Scientist: The target is the DUF960 domain-containing protein from Ruminococcus.

Target sequence: MFSENRYLTKRIHEELPLFLQLFLWNCIAELPVPKDYLQIFRLSGAGSQQIVLHCQEVPPYEKCYQFAVPFSPVTAKIYVIAEYDANQKPYATMLFAEEY

Starting minibinder: MSLEELVKMLKALVGLAQELGLSGSAAIIALLKPSSEDEQEVRIEVKRLSDDKIEVTISVKIEKIDDDIYETRQDLKMIFDIEGEEEEEQ

Modelled complex:
């Protein structure tokens, strides 16, 4: 559902470090429960530490990650939304929540 | 790939960038900074040692497909840890 046909908004491409993009996509790939169509990430910083809170509603899931980064930690709310095209092919888009 | 392996890889990449100075790998820099380019590749790869066994890969590739949308193709692949180096560092 999220592993093929992945898209980014222009803002994600221009504002989110690629490492964090990869990290968020990988959080979804590592989900140990069925994947909701809406994946929610709350990013915040503590000093030089990046904090990422990953959650989804159905089934409920939440996990927090914290790690040092060599760039300024990003503060943002990010969605990854899965949809299906007319041929039932899944695609997913990463975007800032304020772009929704 | 596990998220712990991803974080460990980030630490290794940062260490590599520091060893290589600012003229180091452009791919490492591309991972750490946003881009305004219409196309971005990246790559990385890193070596593998059977003893400490490390093989990274990554790849990526991002391409503008519309005014406001980019397609991203990951690859990530494989992350092994190099044990001895992180314990003996100094």
């Amino acid at each position: 559902m999220f592993s093929e046909n992945r898209y980014l908004t222009k803002r994600i491409h221009e504002e989110l470090p690629l490492f964090l993009q990869l990290f968020l996509w990988n959080c979804i790939a590592e989900l140990p429960v069925p994947k909701d169509y809406l994946q929610i990430f709350r990013l915040s910083g503590a000093g030089s530490q990046q904090i990422v809170l990953h959650c989804q509603e159905v089934p409920p899931y939440e996990k927090c990650y914290q790690f040092a980064v060599p760039f300024s930690p990003v503060t943002a709310k990010i969605y990854v939304i899965a949809e299906y095209d007319a041929n039932q092919k899944p695609y997913a888009t990463m975007l800032f929540a304020e772009e929704y | 790939m596990s998220l712990e392996e991803l974080v460990k890889m980030l630490k290794a990449l940062v260490g590599l960038a520091q060893e290589l100075g600012l003229s180091g790998s452009a791919a490492i820099i591309a991972l750490l900074k946003p881009s305004s380019e219409d196309e971005q590749e990246v790559r990385i790869e890193v070596k593998r040692l059977s003893d400490d066994k490390i093989e990274v890969t990554i790849s990526v590739k991002i391409e503008k497909i519309d005014d406001d949308i980019y397609e991203t193709r990951q690859d990530l692949k494989m992350i092994f840890d190099i044990e001895g180096e992180e314990e003996e560092e100094q």

Colleague: All the structures and binding effects we discuss are computed predictions, not measurements.

Scientist: What does A30F do in the binder's second helix?

Colleague: It is computed to be highly unfavorable. A30 only grazes target L18, and with phenylalanine the binder cannot be placed reliably on the target. There may be no room for a large hydrophobic side chain. The starting design remains the running best.

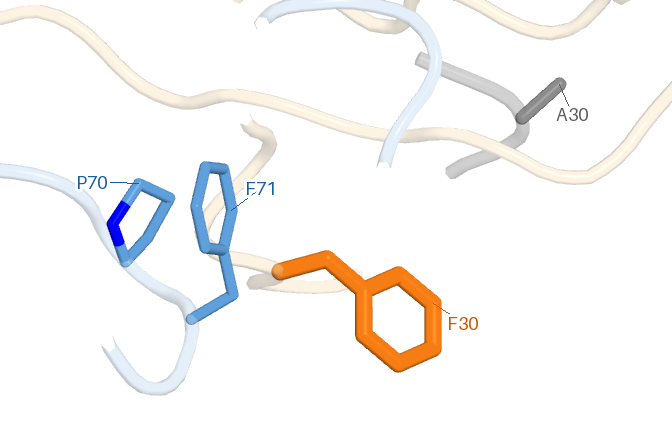
A30F laid onto the earlier pose near target P70 and F71, with the old side chain gray, the new one orange and target residues blue. Dashes in these pictures mark polar contacts in a single prediction; the discussion ignores those that don't recur across predictions.

Scientist: And E37Q, in a binder loop?

Colleague: Predicted binding is essentially unchanged, so E37 stays. Both residues hydrogen-bond to target H13 through their backbone, which probably explains why removing the charge matters little.

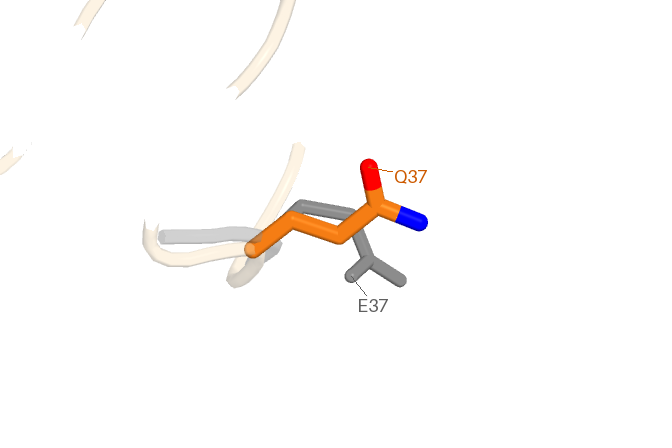
E37Q, with no target residue near enough to draw.

Scientist: What about L6E, L32N, Q40W and I65T together?

Colleague: The calculation strongly disfavors them, and none is kept. Binder position 6 loses target F23, position 32 loses P70 and F71, and T65 only brushes Y7, against which I65 packs. The binder shifts: its W40 and I62 meet target H13, but its L3 leaves F23 and Y65, and its V7 leaves F67. Putting polar groups against hydrophobic surfaces is a likely cause, though no mutation is isolated.

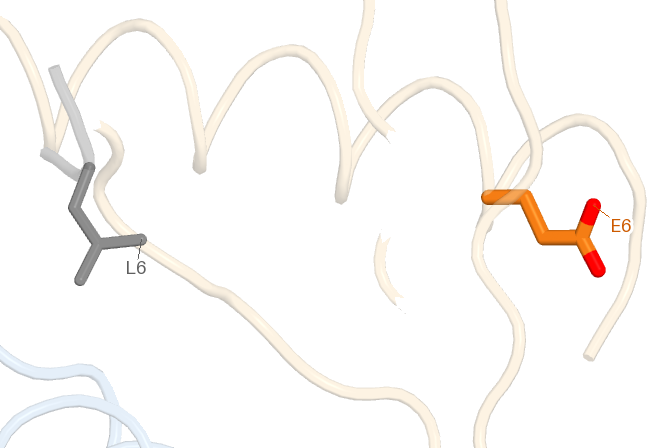
L6E, with the old binder laid onto the new pose and no target residue close enough to show.

Scientist: The next candidate combines S2Y, L31R, I69V and Y70W.

Colleague: Predicted binding is much weaker, so it is dropped. In the running best, binder S2 grazes target E30, L31 makes backbone hydrogen bonds with L18 and F19, I69 rests on Y7, and Y70 lies against K10 and H13. Arginine may suit the hydrophobic surroundings poorly, but without a reliable pose the cause stays open.

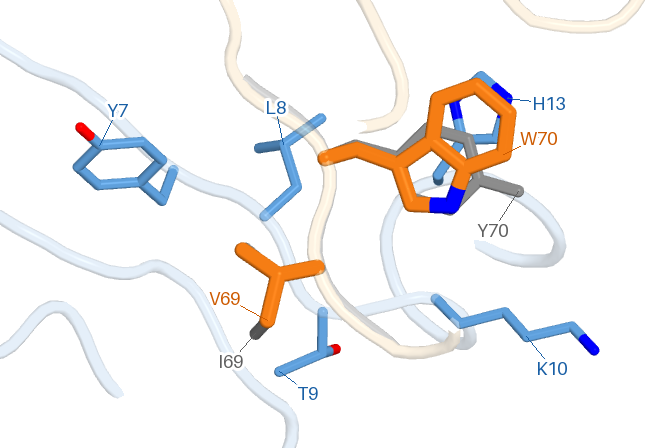
Y70W and I69V with target Y7, L8, T9, K10 and H13.

Scientist: How does A30V fare?

Colleague: It is predicted to be severely damaging, and alanine stays. As with phenylalanine, a light touch on target L18 gives way to an uncertain pose. That faint contact cannot explain the loss; perhaps even modest hydrophobic bulk disturbs how this helix sits.

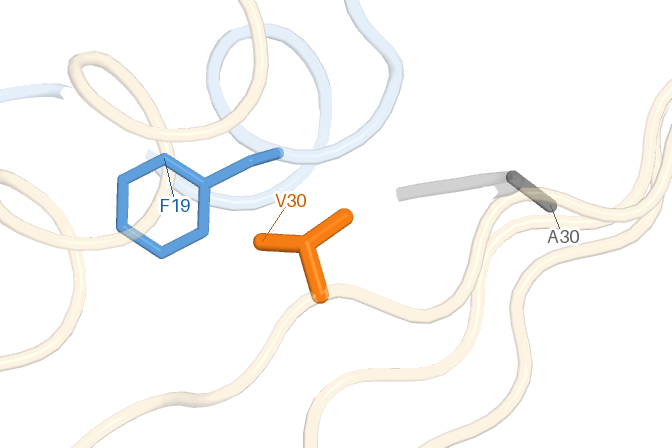
A30V laid onto the earlier pose, beside target F19.

Scientist: What about A30D, L31A, S36M and Y70L?

Colleague: The set is computed to be unfavorable and is discarded. Binder D30 has no stable contact, and A31 still meets target L18 but loses the backbone bonds to L18 and F19. Binder M36 packs against target E14, while L70 preserves the tyrosine's contacts. Elsewhere, binder I62 gains H13 and I69 gains T9, but P34 loses L16. The loosened second helix may outweigh the gains.

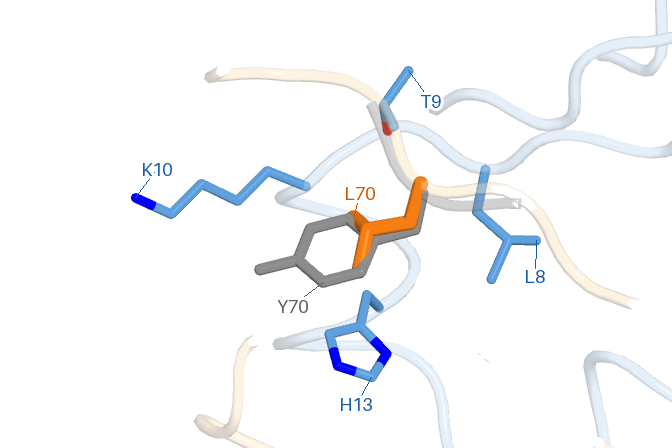
Y70L with target L8, T9, K10 and H13.

Scientist: And E85Y, in the binder's third helix?

Colleague: The calculation is indifferent to it. Neither residue holds a contact with the target, and E85 stays.

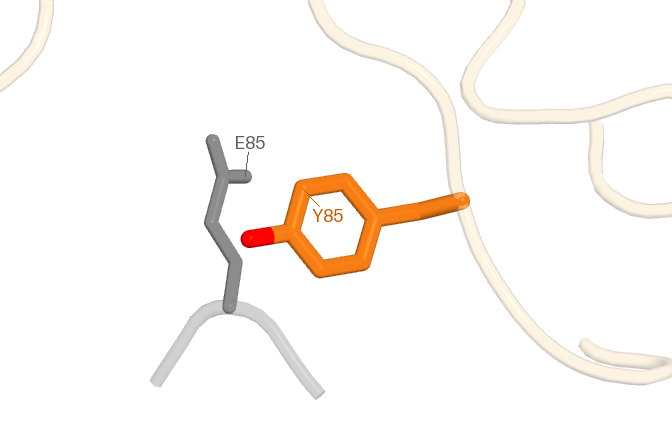
E85Y, with the old binder laid onto the new pose and no target residue within drawing range.

Scientist: What happens with L3Y, in the first helix?

Colleague: It is predicted to be tolerated, without a gain, so it is not adopted. Leucine lies against target F23, N26, C27 and Y65. Tyrosine keeps F23 and Y65, exchanging the others for F67 and a hydrogen bond to the Q66 backbone. The trade appears to be even.

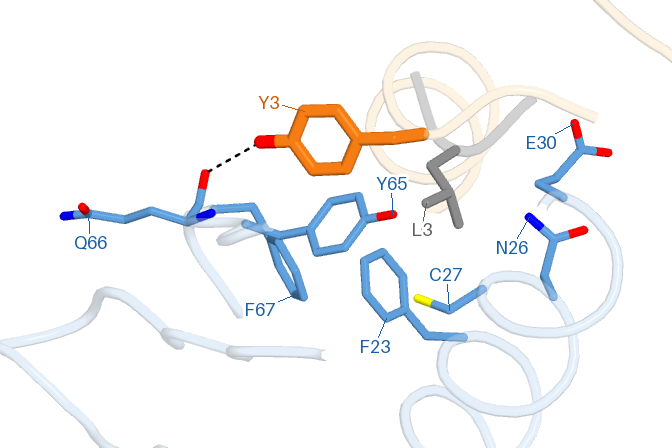
L3Y among target F23, N26, C27, Y65, Q66 and F67.

Scientist: And L32M, in the second helix?

Colleague: Predicted binding is stronger, making this the running best. Methionine covers target P70 and F71 as leucine does, while the neighboring binder K33 gains a backbone hydrogen bond with target L18. The flexible, unbranched side chain may preserve hydrophobic packing while letting the adjacent backbone settle.

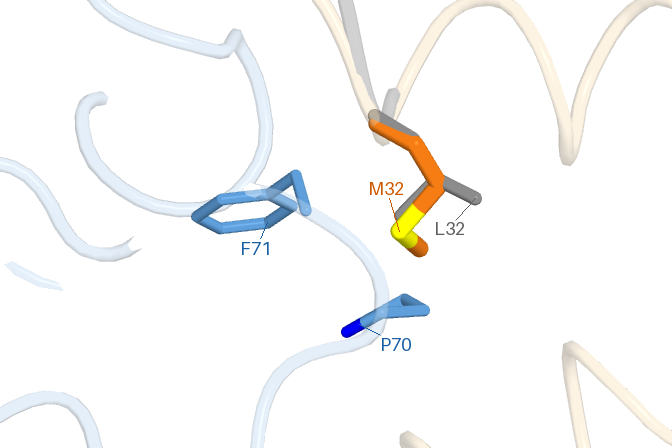
L32M beside target P70 and F71.

Scientist: On that background, what do M1Y, S35K, I62H and E71Y do?

Colleague: They are strongly disfavored by the calculation and left behind. Beforehand, binder M1 skims target N26 and E30, S35 bonds to H13 through its backbone, I62 packs against L8, and E71 against Y7. The candidate has no dependable pose, so I cannot say which change is responsible.

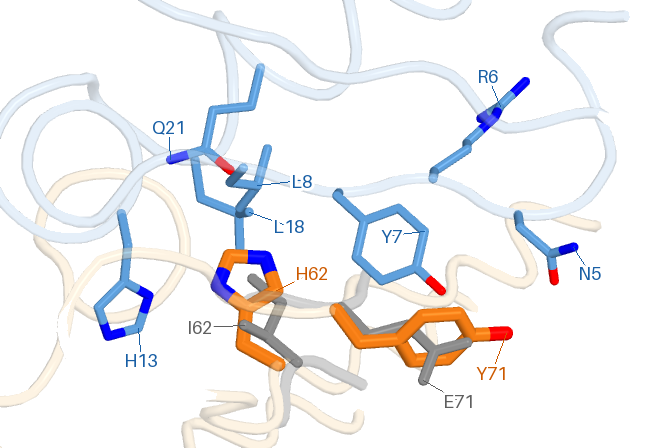
I62H and E71Y with target residues including R6, Y7, L8 and H13.

Scientist: How about V7M, K33F, V60F and T72L?

Colleague: Predicted binding is far weaker, and the running best stands. Binder position 7 gives up target F67 for a faint touch on F19, and F33 loses the backbone bond to L18. Binder F60 keeps target L22 but loses L18. Binder L72 retains its backbone bond and target W25, but packs against L22 instead of R6 and L8. Meanwhile binder Y70 gains L8 and Q74 loses L22. The poorer hold around target L18 could matter, though the effects cannot be separated.

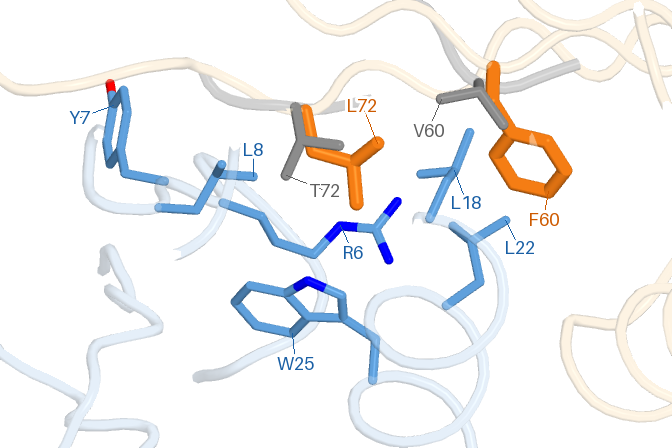
T72L and V60F with target R6, Y7, L8, L18, L22 and W25.

Scientist: What does L3F give?

Colleague: Predicted binding stays about level, so leucine remains. In the current model L3 packs against target Y65; phenylalanine adds F23 and F67, while binder L31 loses its backbone bond with target L18. As with tyrosine, a ring reaches this aromatic patch without a net benefit.

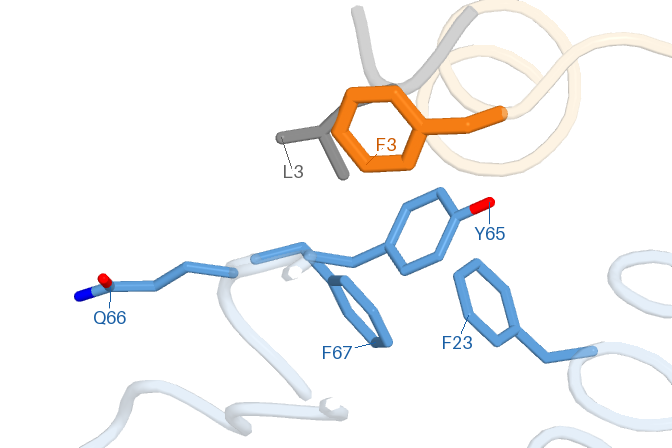
L3F with target F23, Y65, Q66 and F67.

Scientist: And M1S, at the binder's amino terminus?

Colleague: That mutation is computed to be favorable and joins L32M in the running best. Methionine only skims target N26 and E30, and serine only E30, so the contacts don't explain it. A small polar residue may simply suit an exposed chain end.

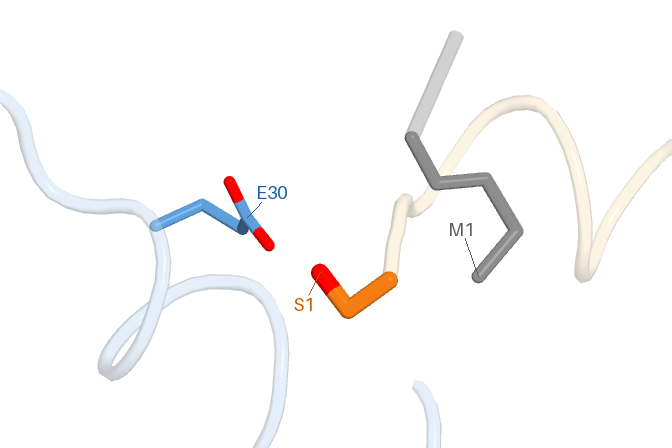
M1S near target E30, with the old binder laid onto the new pose.

Scientist: What about R43N, in a binder loop?

Colleague: It is predicted to be neutral. Neither side chain engages the target steadily, and R43 is retained.

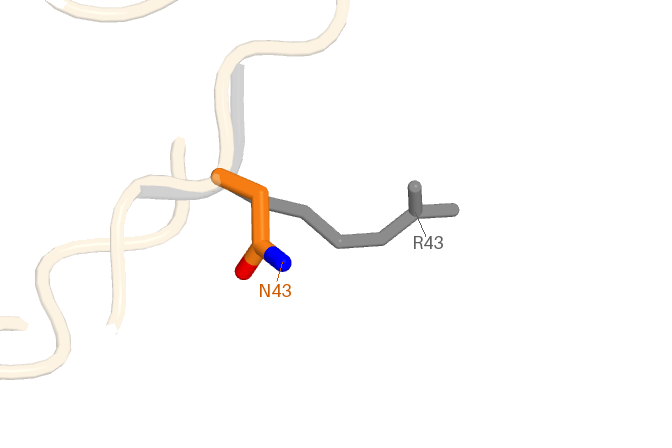
R43N, with no target residue close enough to appear.

Scientist: The next candidate has L3P, L6M, Q18P and I62V.

Colleague: It is predicted to be advantageous, and all four mutations enter the running best. Binder position 6, touching just target N26 beforehand, now spans F19, L22, F23 and N26. Binder P3 keeps target F23, C27, E30 and Y65 but releases N26, which hydrogen-bonds to the backbone of binder S1. Binder position 62 moves from target L8 to H13, and position 18 stays out of contact. Elsewhere, binder E4 gains a salt bridge with K63, Y70 gains packing against L8, and L10 loses V69.

Methionine's reach across the hydrophobic face of the target helix plausibly helps, and proline is generally accommodated in a helix's first turn. Still, the credit belongs to the set.

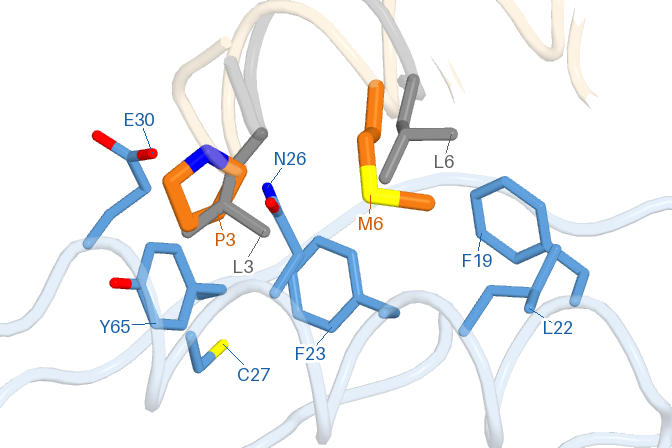
L3P and L6M with target F19, L22, F23, N26, C27, E30 and Y65.

Scientist: What does the loop mutation S36R do?

Colleague: It makes little difference to predicted binding and is not carried forward. Serine grazes target H13, whereas arginine lies against E14 and forms a salt bridge with it. The cost of stripping water from the charges and ordering a long side chain may cancel the attraction.

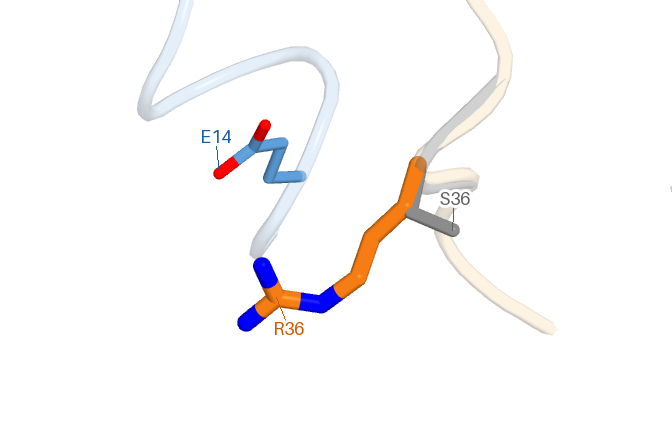
S36R beside target E14.

Scientist: And E37R, I58F, I69V and Y70S together?

Colleague: They are computed to be very unfavorable, so none stays. Binder R37 keeps the backbone bond to target H13, V69 still meets Y7, and F58 makes firmer contact with L22. Binder S70 retains the backbone bond with target L8 but loses the tyrosine's packing against L8, K10 and H13, and binder L31 slips off L18. Losing the ring's broad surface is a plausible cause, although Y70S is not tested alone.

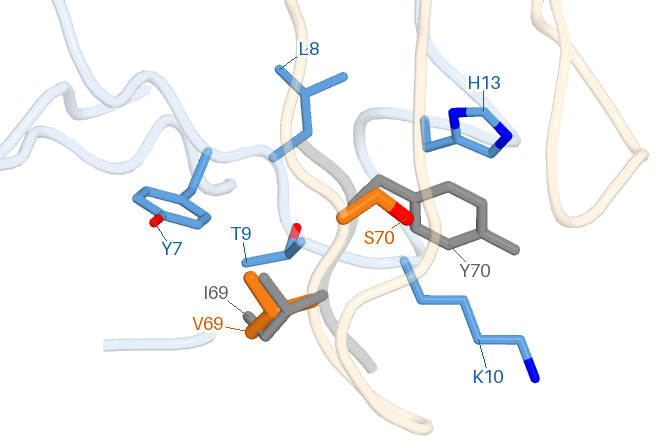
Y70S and I69V with target Y7, L8, T9, K10 and H13.

Scientist: How does T72I fare, in the binder's second strand?

Colleague: The calculation rates it about the same, and threonine stays. Both beta-branched residues pair with the backbone of target R6 and pack against R6, L8 and W25, although binder Q74 loses W25 in this candidate. The threonine hydroxyl seems dispensable.

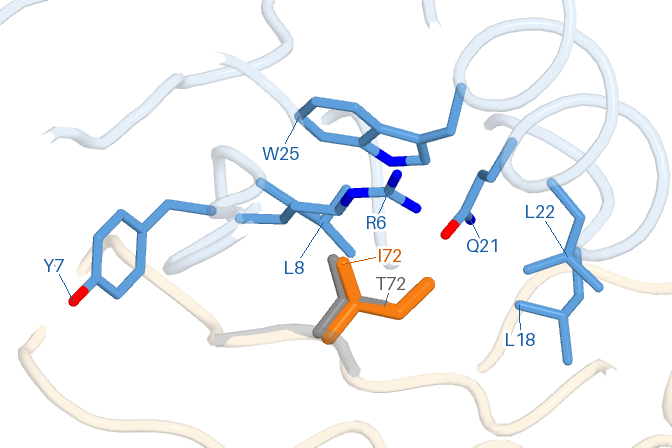
T72I with target residues including R6, L8, L22 and W25.

Scientist: And T72S?

Colleague: It is predicted to be tolerated, with no advantage, so T72 remains. Serine keeps the backbone bond to target R6 and the packing against L8. It gives up packing against R6 and W25, while binder Q74 picks up R6. This suggests that strand pairing matters more here than the exact side chain.

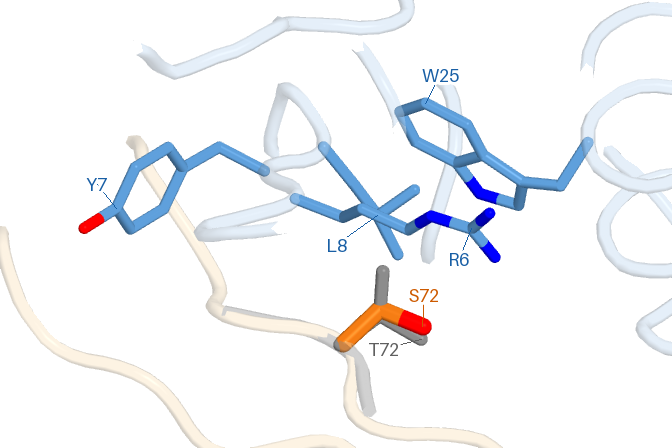
T72S with target R6, Y7, L8 and W25.

Scientist: Which design is best overall?

Colleague: The one carrying M1S, L3P, L6M, Q18P, L32M and I62V. Its predicted binding is much stronger than the starting design's, and its interface is modelled with confidence.

Final sequence: SSPEEMVKMLKALVGLAPELGLSGSAAIIALMKPSSEDEQEVRIEVKRLSDDKIEVTISVKVEKIDDDIYETRQDLKMIFDIEGEEEEEQ

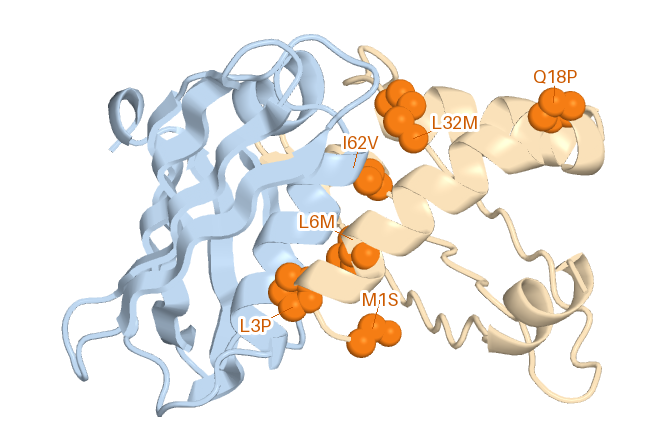
The final complex, with the target pale blue, the binder pale orange and side chains that differ from the start as orange spheres.

Scientist: So what does this target want from a binder?

Colleague: The predictions favor hydrophobic cover over target F19, L22, F23, Y65, F67, P70 and F71. Binder P3, M6, V7, L10 and M32 supply it, with E4 pairing with target K63 alongside. Methionine is preferred to leucine at position 32, and serine to methionine at position 1, whereas P3 and M6 are supported only as part of a group.

They also favor an intact run of backbone hydrogen bonds. Binder L31, K33, S35 and E37 hold target F19, L18 and H13, while binder D68, Y70 and T72 pair with target K10, L8 and R6. Around these, the favored design puts aliphatic side chains at 60, 62, 65 and 69 and a large packing residue at 70. Position 72 accepts threonine, isoleucine or serine.

The clearest thing to avoid is replacing binder A30 with valine or phenylalanine. Combined mutations also argue, less directly, against polar residues at 6, 31 and 32 and against serine at 70. Aromatic rings at 3, a salt bridge from 36, and the changes away from the target at 43 and 85 bring no predicted gain.